The site on this bacterial RNase H type-1 domain-containing protein posed a mixed chemical problem: an exposed patch of leucine and phenylalanine lay among asparagines, hydroxyl groups and charged side chains, mostly basic. A binder had to cover the greasy part while giving the polar groups either partners or access to water. All structures and binding effects here were computed, and only experiments could confirm them.

Target sequence: MAPDLIIYTDGAARGNPGPAASGFVVFSANNRIYEESKYLEVATNNIAEHTAVLMALEWLQKNFANQRKIIFFNIDSLLVVRQLNGDFKVKSLKILEVVKKSKSLEKELGLDIRFNHIPREENADADTLVNRELDEQLQSLENE

Starting minibinder, 75 residues: QSPKKKVNIDDLANFATRYFEKFLRAKRKGASAAALQRIVEEAEEELANMEPLEEEKKESLEFMEDFLKILRGLQ

Structure prediction before any mutation:
């Protein structure tokens, strides 16, 4: 079944915790139609990954709520996918808060959302976006 | 005998992410069943040398158990 949108998410931290960023890239067919990134200041890799999913869900809420769309989330962290699907229990309160918001939005949206694990090599666009956000923010702080 | 490394839940999440990626990359590259099993054993050995923070001990042990169940299931 072909999706209406494919969303690639990624999060990265330089340290665990450390300077971190989240981002996502949206494709309709083979066309990139949207991208967004956000500097998180200090976070863990897992929080940054989950925050990227939440950001993309919030974007969907603004743009696609109550539509009959099939949305694939492509995520290069197996841990995150299993936590979102309920196959890996979330123990951290910080991560649980983000996951609860994501699941609440997923339920409200009425979209057919599927979380897929993909190889890290297939997530280059989201990885580049997130690393660019980090590089720009860290360079700006160093110049102060 | 080396002292065990103190770890919190975030350390365990990072560890799990690293080993899931190591295992899946090896599997995609056609690693033998024996090589994949060695990766699982390496993860088990590292976990055995970790000491969870006392205040997170129950949660950490449950995390470790969930991690190993999933990792072994990937074989």
């Amino acid at each position: 079944m072909a999706p209406d949108l494919i969303i690639y998410t990624d999060g990265a931290a330089r340290g665990n915790p450390g300077p971190a960023a989240s981002g996502f890239v949206v494709f309709s067919a083979n066309n990139r139609i949207y991208e967004e990134s956000k500097y998180l200041e200090v976070a863990t890799n897992n929080i940054a990954e989950h925050t990227a999913v939440l950001m993309a869900l919030e974007w969907l809420q603004k743009n696609f709520a109550n539509q009959r769309k099939i949305i694939f989330f492509n995520i290069d962290s197996l841990l995150v996918v299993r936590q979102l699907n309920g196959d890996f229990k979330v123990k951290s309160l910080k991560i649980l808060e983000v996951v609860k918001k994501s699941k609440s939005l997923e339920k409200e949206l009425g979209l057919d959302i599927r979380f897929n694990h993909i190889p890290r090599e297939e997530n280059a666009d989201a990885d580049t976006l997130v690393n660019r956000e980090l590089d720009e923010q860290l360079q700006s702080l160093e110049n102060e | 005998q080396s002292p065990k490394k103190k770890v919190n839940i975030d350390d365990l999440a990072n560890f799990a992410t690293r080993y899931f990626e190591k295992f899946l990359r090896a599997k995609r590259k056609g690693a033998s069943a024996a090589a994949l099993q060695r990766i699982v054993e390496e993860a088990e050995e590292e976990l055995a040398n970790m000491e969870p923070l006392e205040e997170e001990k129950k949660e950490s042990l449950e995390f470790m158990e969930d991690f190993l169940k999933i990792l072994r299931g990937l074989q």

The binder used helices 1 and 3. Its F20, L24, F63, F67, I70 and L74 covered the patch formed by target L78, L79 and F88. Binder E21, R28 and E62 made salt bridges with target R120, E121 and K91, respectively. Each variant was made from the best design so far, the incumbent, and compared with it.

## Variant 1: F63D and I70E

With F63D and I70E on helix 3, the design ranked far lower than the start. Binder F63 had rested on target L79 and F88, and I70 on target R82 and F88. No reliable pose emerged, plausibly because carboxylates are costly to strip of water against a hydrophobic surface.

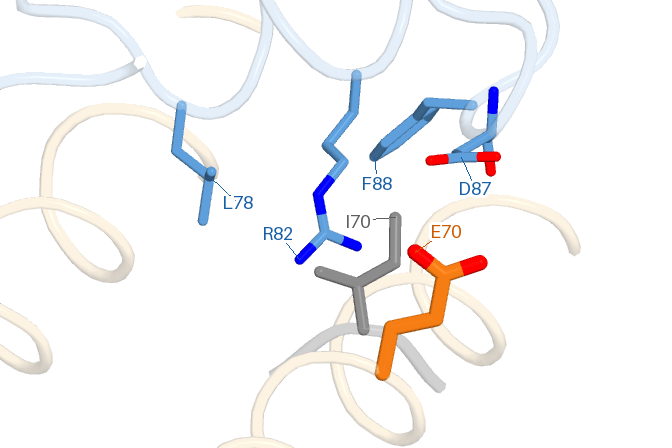
I70E overlaid on the incumbent's pose near target L78, R82, D87 and F88, with the old side chain gray, the new one orange and target residues blue. Throughout, dashed lines are the polar contacts of just the one model drawn; the text follows the consensus of the predictions, so the two can differ.

## Variant 2: E62S and I70R

Combining E62S and I70R made the modelled interaction much weaker. Serine removed the charge that had paired with target K91, while arginine put a positive charge where isoleucine had touched target R82 and F88. Either could have hurt, and the binder's placement was too uncertain to tell.

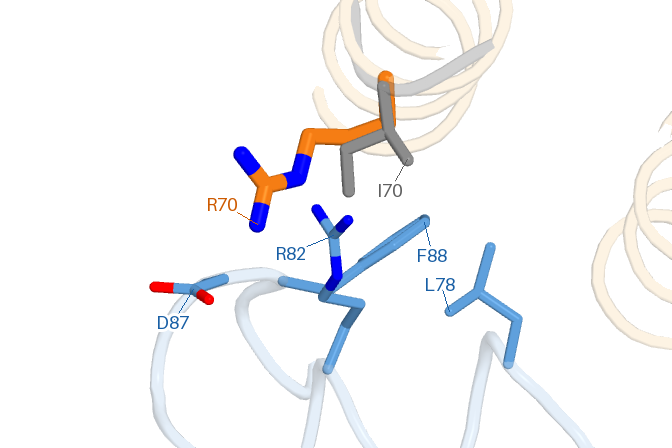
I70R superimposed on the incumbent's pose, with target L78, R82, D87 and F88.

## Variant 3: F20M and I70R

F20M on helix 1, together with I70R, scored far below the incumbent. Binder F20 had touched target L78, L79 and F88, so both changes altered residues covering the hydrophobic patch. There was no dependable pose, and the pair could not show which change mattered more.

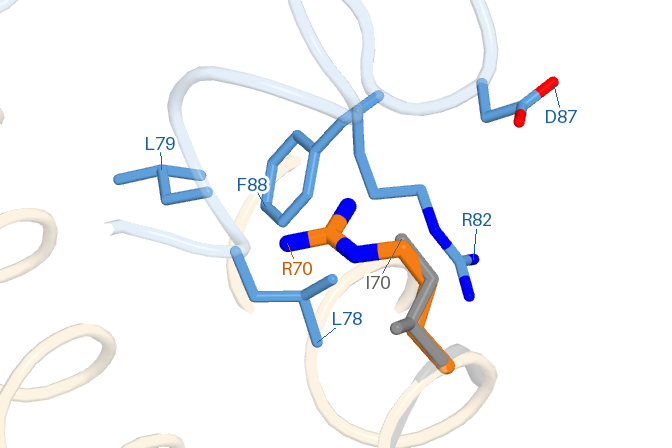
I70R laid over the incumbent's pose beside target L78, L79, R82 and F88.

## Variant 4: F63L and I70A

The pair F63L and I70A came out far behind in the prediction. Both side chains stayed nonpolar but shrank, and the binder could no longer be placed with confidence. Hydrophobic character alone was apparently insufficient, with size or shape mattering at one or both positions facing target F88.

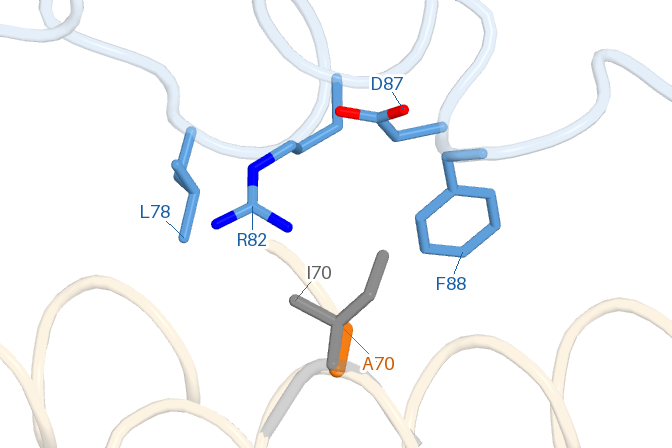
I70A overlaid on the incumbent's pose near target L78, R82, D87 and F88.

## Variant 5: E21S

The single change E21S was far inferior by the score. The helix 1 glutamate had lain against target R120 and formed a salt bridge with it, whereas the short, neutral serine kept no consistent contact. That suggested an important role for this charge pair.

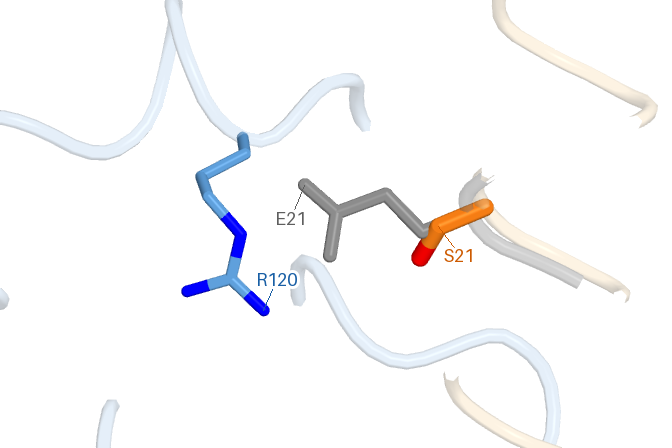
E21S beside target R120.

## Variant 6: F20M

On its own, F20M ranked far lower than the incumbent and gave no trustworthy pose. Flexible methionine probably could not replace the broad, rigid ring spanning target L78, L79 and F88. This change was therefore enough for a large predicted loss even without I70R.

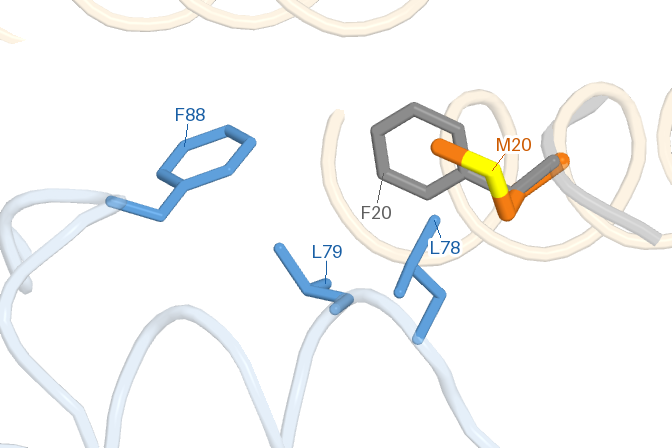
F20M superimposed on the incumbent's pose among target L78, L79 and F88.

## Variant 7: D66I

After D66I on helix 3, the modelled interaction became much weaker. Aspartate had touched target F88, which might seem a natural partner for isoleucine, yet the variant had no well-defined placement. The old contact did not explain this result.

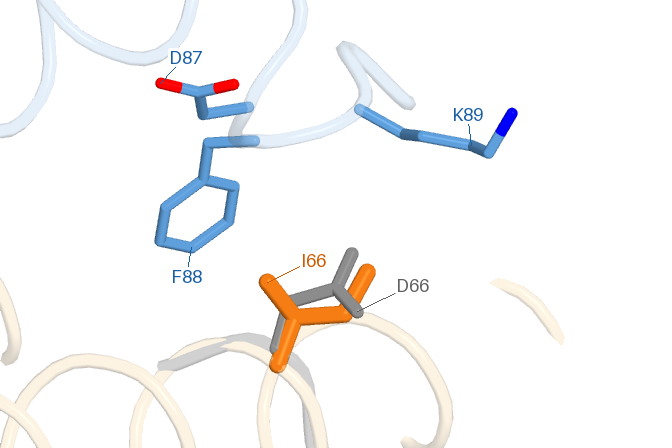
D66I laid over the incumbent's pose by target D87, F88 and K89.

## Variant 8: D10A

D10A, early in helix 1, scored far below the incumbent. Binder D10 had touched target T44 and made a backbone hydrogen bond with target N16. Alanine yielded no reliable pose, perhaps because a methyl group poorly replaced the carboxylate at this polar edge.

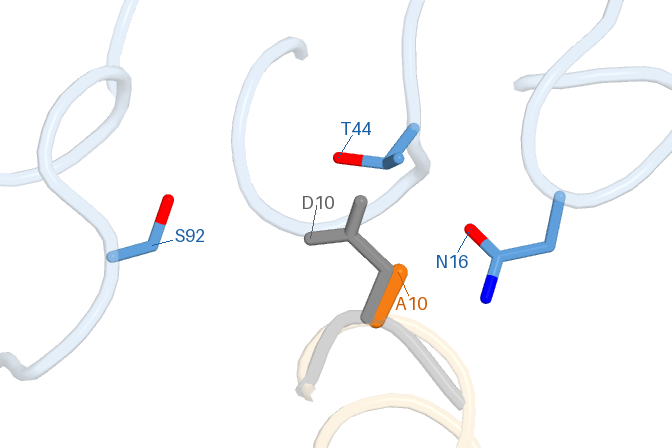
D10A overlaid on the incumbent's pose near target N16, T44 and S92.

## Variant 9: A13M and E21D

Together, A13M and E21D came out ahead in the prediction. Binder A13 had reached only target N46, while methionine also reached target L79 and I95. The shorter acid at binder position 21 kept the salt bridge to target R120 but lost the packing against it. Added hydrophobic burial was a plausible source of the gain, although neither change was tested alone. Both were carried forward in the new incumbent.

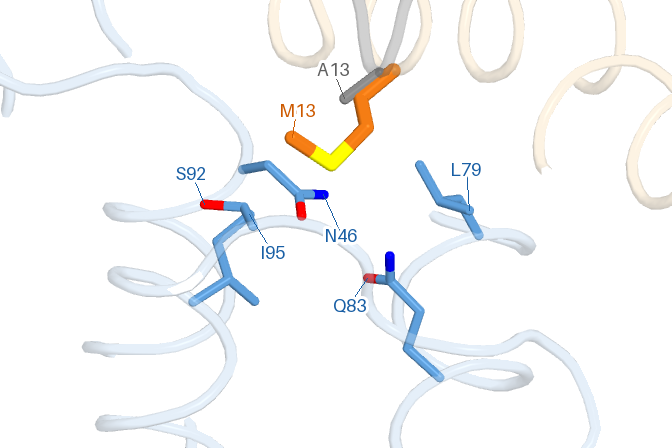
A13M with target N46, L79, Q83, S92 and I95.

## Variant 10: F63S and L74Y

F63S with L74Y ranked far lower than the new incumbent. The original residues had covered target L78, L79 and F88. The binder now adopted a different pose, with S63 hydrogen-bonding to the backbone of target N16, and Y74 to that of target L138 while also touching target E142. These contacts evidently did not make up for losing the original arrangement.

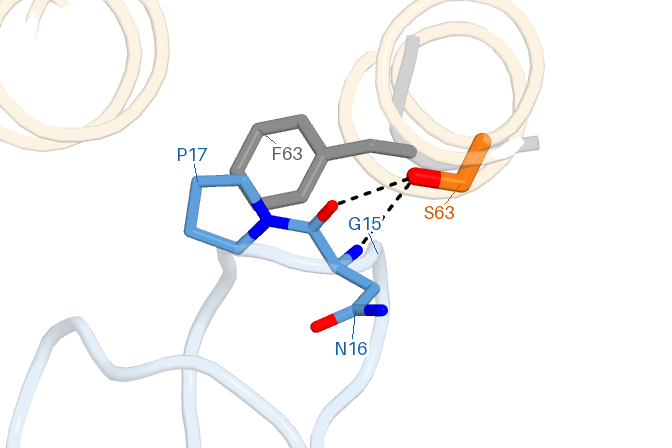
F63S near target G15, N16 and P17, with the old binder laid onto the new pose.

## Variant 11: M50F

M50F scored about level with the incumbent and was not kept. Neither side chain at this binder position made lasting contact with the target, so the ring presumably had nothing to add to the interface.

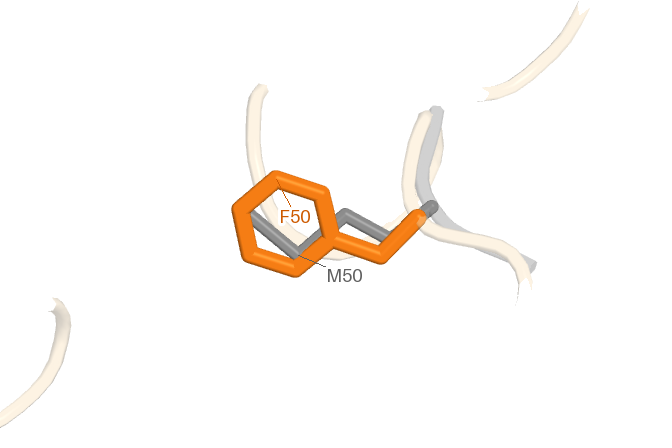
M50F, with no target residue close enough to draw.

## Variant 12: D10Q

D10Q left the modelled interaction much weaker. Glutamine touched target T44 just as aspartate had. Elsewhere, binder E59 gained a hydrogen bond to the backbone of target S92, and binder I9 lost contact with target K91. These small shifts did not account for so large a drop, though aspartate's charge or shorter length may have mattered.

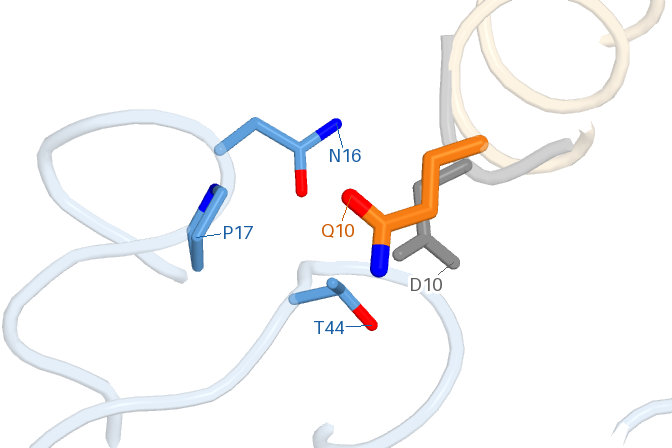
D10Q beside target N16, P17 and T44.

## Variant 13: D21F

By the score, D21F was far inferior. It removed the acid paired with target R120, and no convincing pose remained. Aromatic rings can stack on arginine, but this result, like E21S, pointed to a preference for negative charge here.

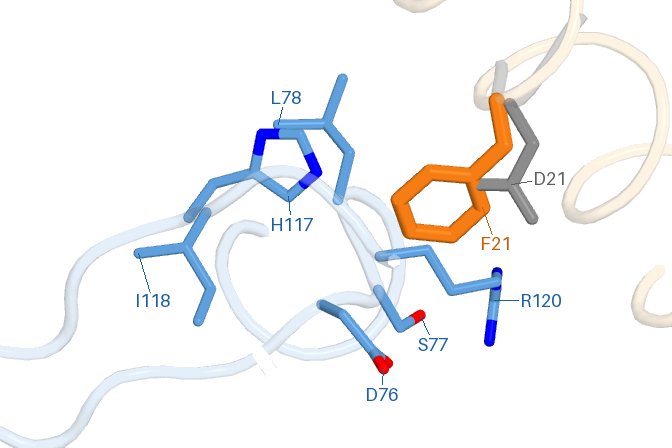
D21F superimposed on the incumbent's pose near target S77, L78, H117 and R120.

## Variant 14: D10N and I70W

D10N plus I70W came out far behind in the prediction, without a dependable pose. Asparagine kept roughly aspartate's shape beside target T44 but dropped the charge, while tryptophan added considerable bulk beside target F88. Lost charge, crowding or both could have been responsible.

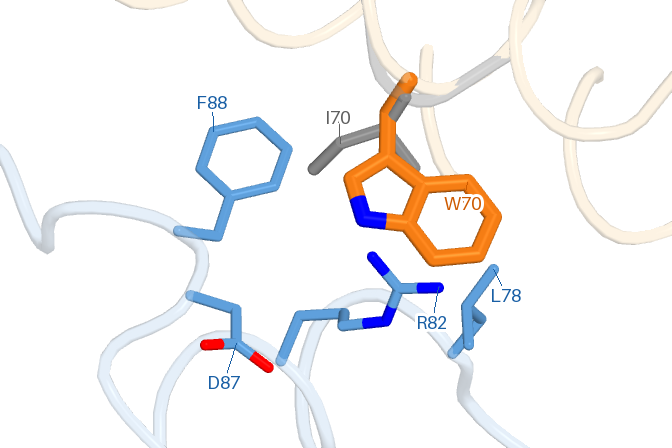
I70W laid over the incumbent's pose, with target L78, R82, D87 and F88.

## Variant 15: T17D

With T17D on helix 1, the modelled interaction got stronger. Threonine had only grazed target S77, L79 and R120, whereas aspartate hydrogen-bonded to S77 and rested against L79. A carboxylate is a good acceptor for a serine hydroxyl, and the nearby arginine probably favored its charge.

Elsewhere, binder D21 gained packing against target R120, and binder E59 and D66 gained hydrogen bonds to the backbones of target S92 and K89, respectively. Although binder I9 lost contact with target K91, the benefit may thus have extended across both helices. T17D joined the incumbent.

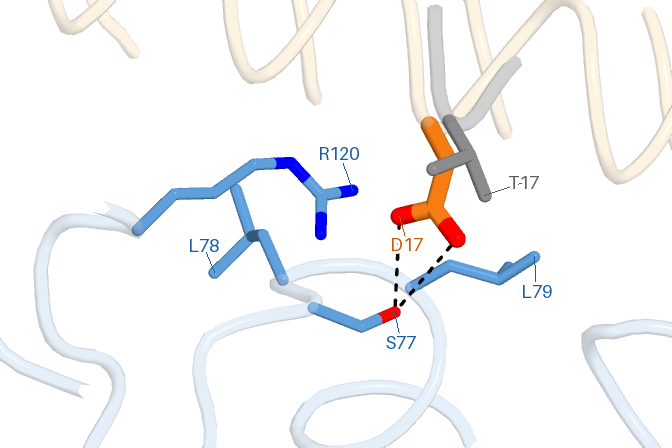
T17D among target S77, L78, L79 and R120.

## Variant 16: M13W

M13W scored below the updated incumbent. Tryptophan kept methionine's contacts with target N46 and L79, added target N45 and V80, and hydrogen-bonded to N46, but it lost target I95. Binder D17 gained a salt bridge to target R120, while binder D17, F20 and D21 lost their packing on target L79, F88 and R120, respectively. The bulky ring seemed to make its new contacts at the expense of its neighbors' fit.

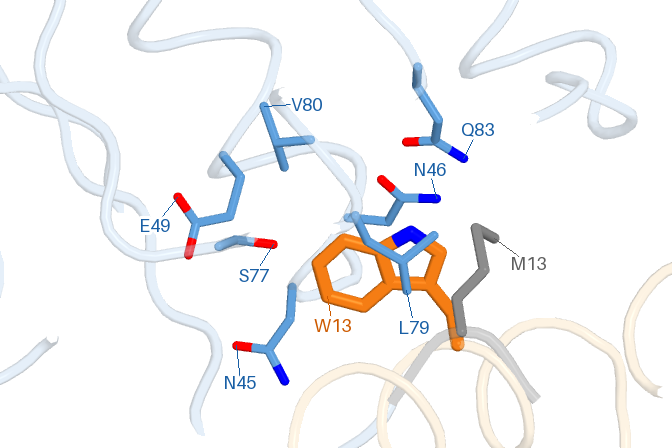
M13W with target N45, N46, L79 and V80.

## Variant 17: I70A

I70A alone ranked about the same as the incumbent and was not adopted. Alanine still touched target F88 but no longer reached target R82. Binder D17 traded packing on target L79 for a hydrogen bond to its backbone and packing on target S77. Binder F20 lost target F88, and binder D66 lost its bond to target K89. Isoleucine's bulk appeared dispensable, which cast suspicion on F63L in variant 4, although that variant had a different parent.

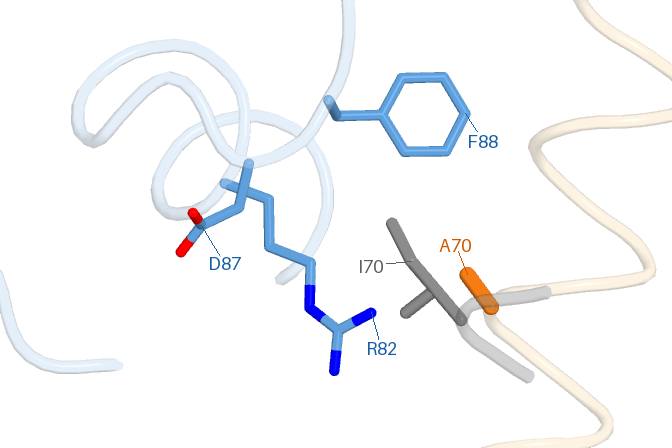
I70A beside target R82, D87 and F88.

## Variant 18: I70R

I70R by itself was far inferior by the score, and the binder could not be placed reliably. A long cationic side chain probably suited neither the ring of target F88 nor the like charge of target R82. The same problem may have contributed in variants 2 and 3.

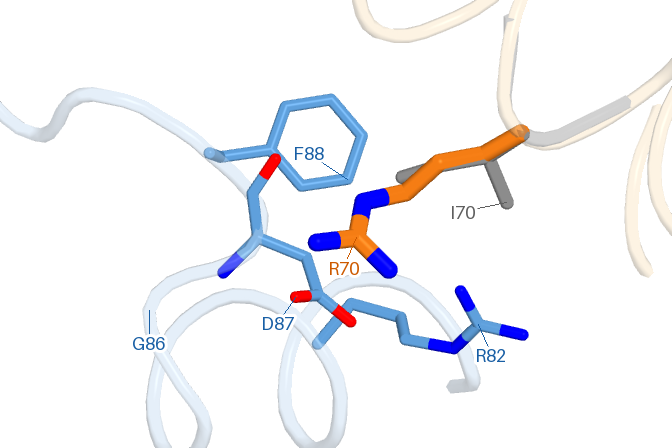
I70R overlaid on the incumbent's pose near target R82, G86, D87 and F88.

## Variant 19: D10Q and E59W

Pairing D10Q with E59W on helix 3 put the variant far behind in the prediction. Glutamine kept contact with target T44 and hydrogen-bonded to it, but the backbone hydrogen bond with target N16 disappeared. Tryptophan lay against target K91 and S92 without glutamate's bond to the S92 backbone, and binder D66 lost its bond to target K89. Since D10Q had already been costly alone, the effect of E59W remained unclear.

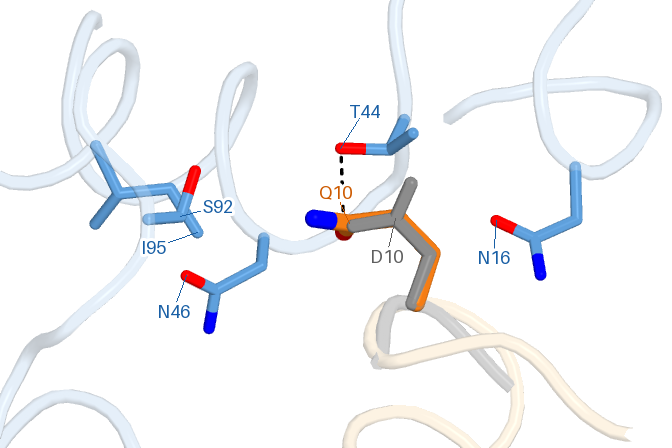
D10Q with target N16, T44, N46, S92 and I95.

## The final design and what the predictions favored

The best design was variant 15, which carried A13M, T17D and E21D. It ranked far higher than the start, and its interface was predicted with confidence.

Final sequence: QSPKKKVNIDDLMNFADRYFDKFLRAKRKGASAAALQRIVEEAEEELANMEPLEEEKKESLEFMEDFLKILRGLQ

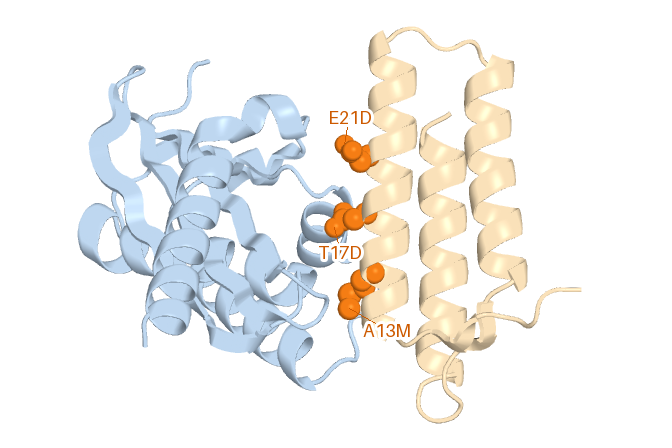
The final complex, with the target pale blue, the binder pale orange and side chains that differ from the start as orange spheres.

The predictions favored an aromatic center, with binder F20 and F63 covering the patch of target L78, L79 and F88, supported by binder F67 and L74. The evidence was most direct for F20, since F63 was only changed in pairs. At binder position 13, a flexible methionine reaching target L79 and I95 was preferred to tryptophan. Binder position 70 accepted nonpolar isoleucine or alanine.

Around that center, the predictions favored specifically placed acids on the binder: D10 by target N16 and T44, D17 at target S77, a carboxylate at position 21 for target R120, and D66 by target F88 and K89. Binder R28, E59 and E62 also made polar contacts, but their individual worth was not isolated. The changes to avoid, by these predictions, were replacing the central rings, swapping the acids at binder positions 10, 21 or 66 for neutral residues, oversizing position 13, and placing arginine at position 70.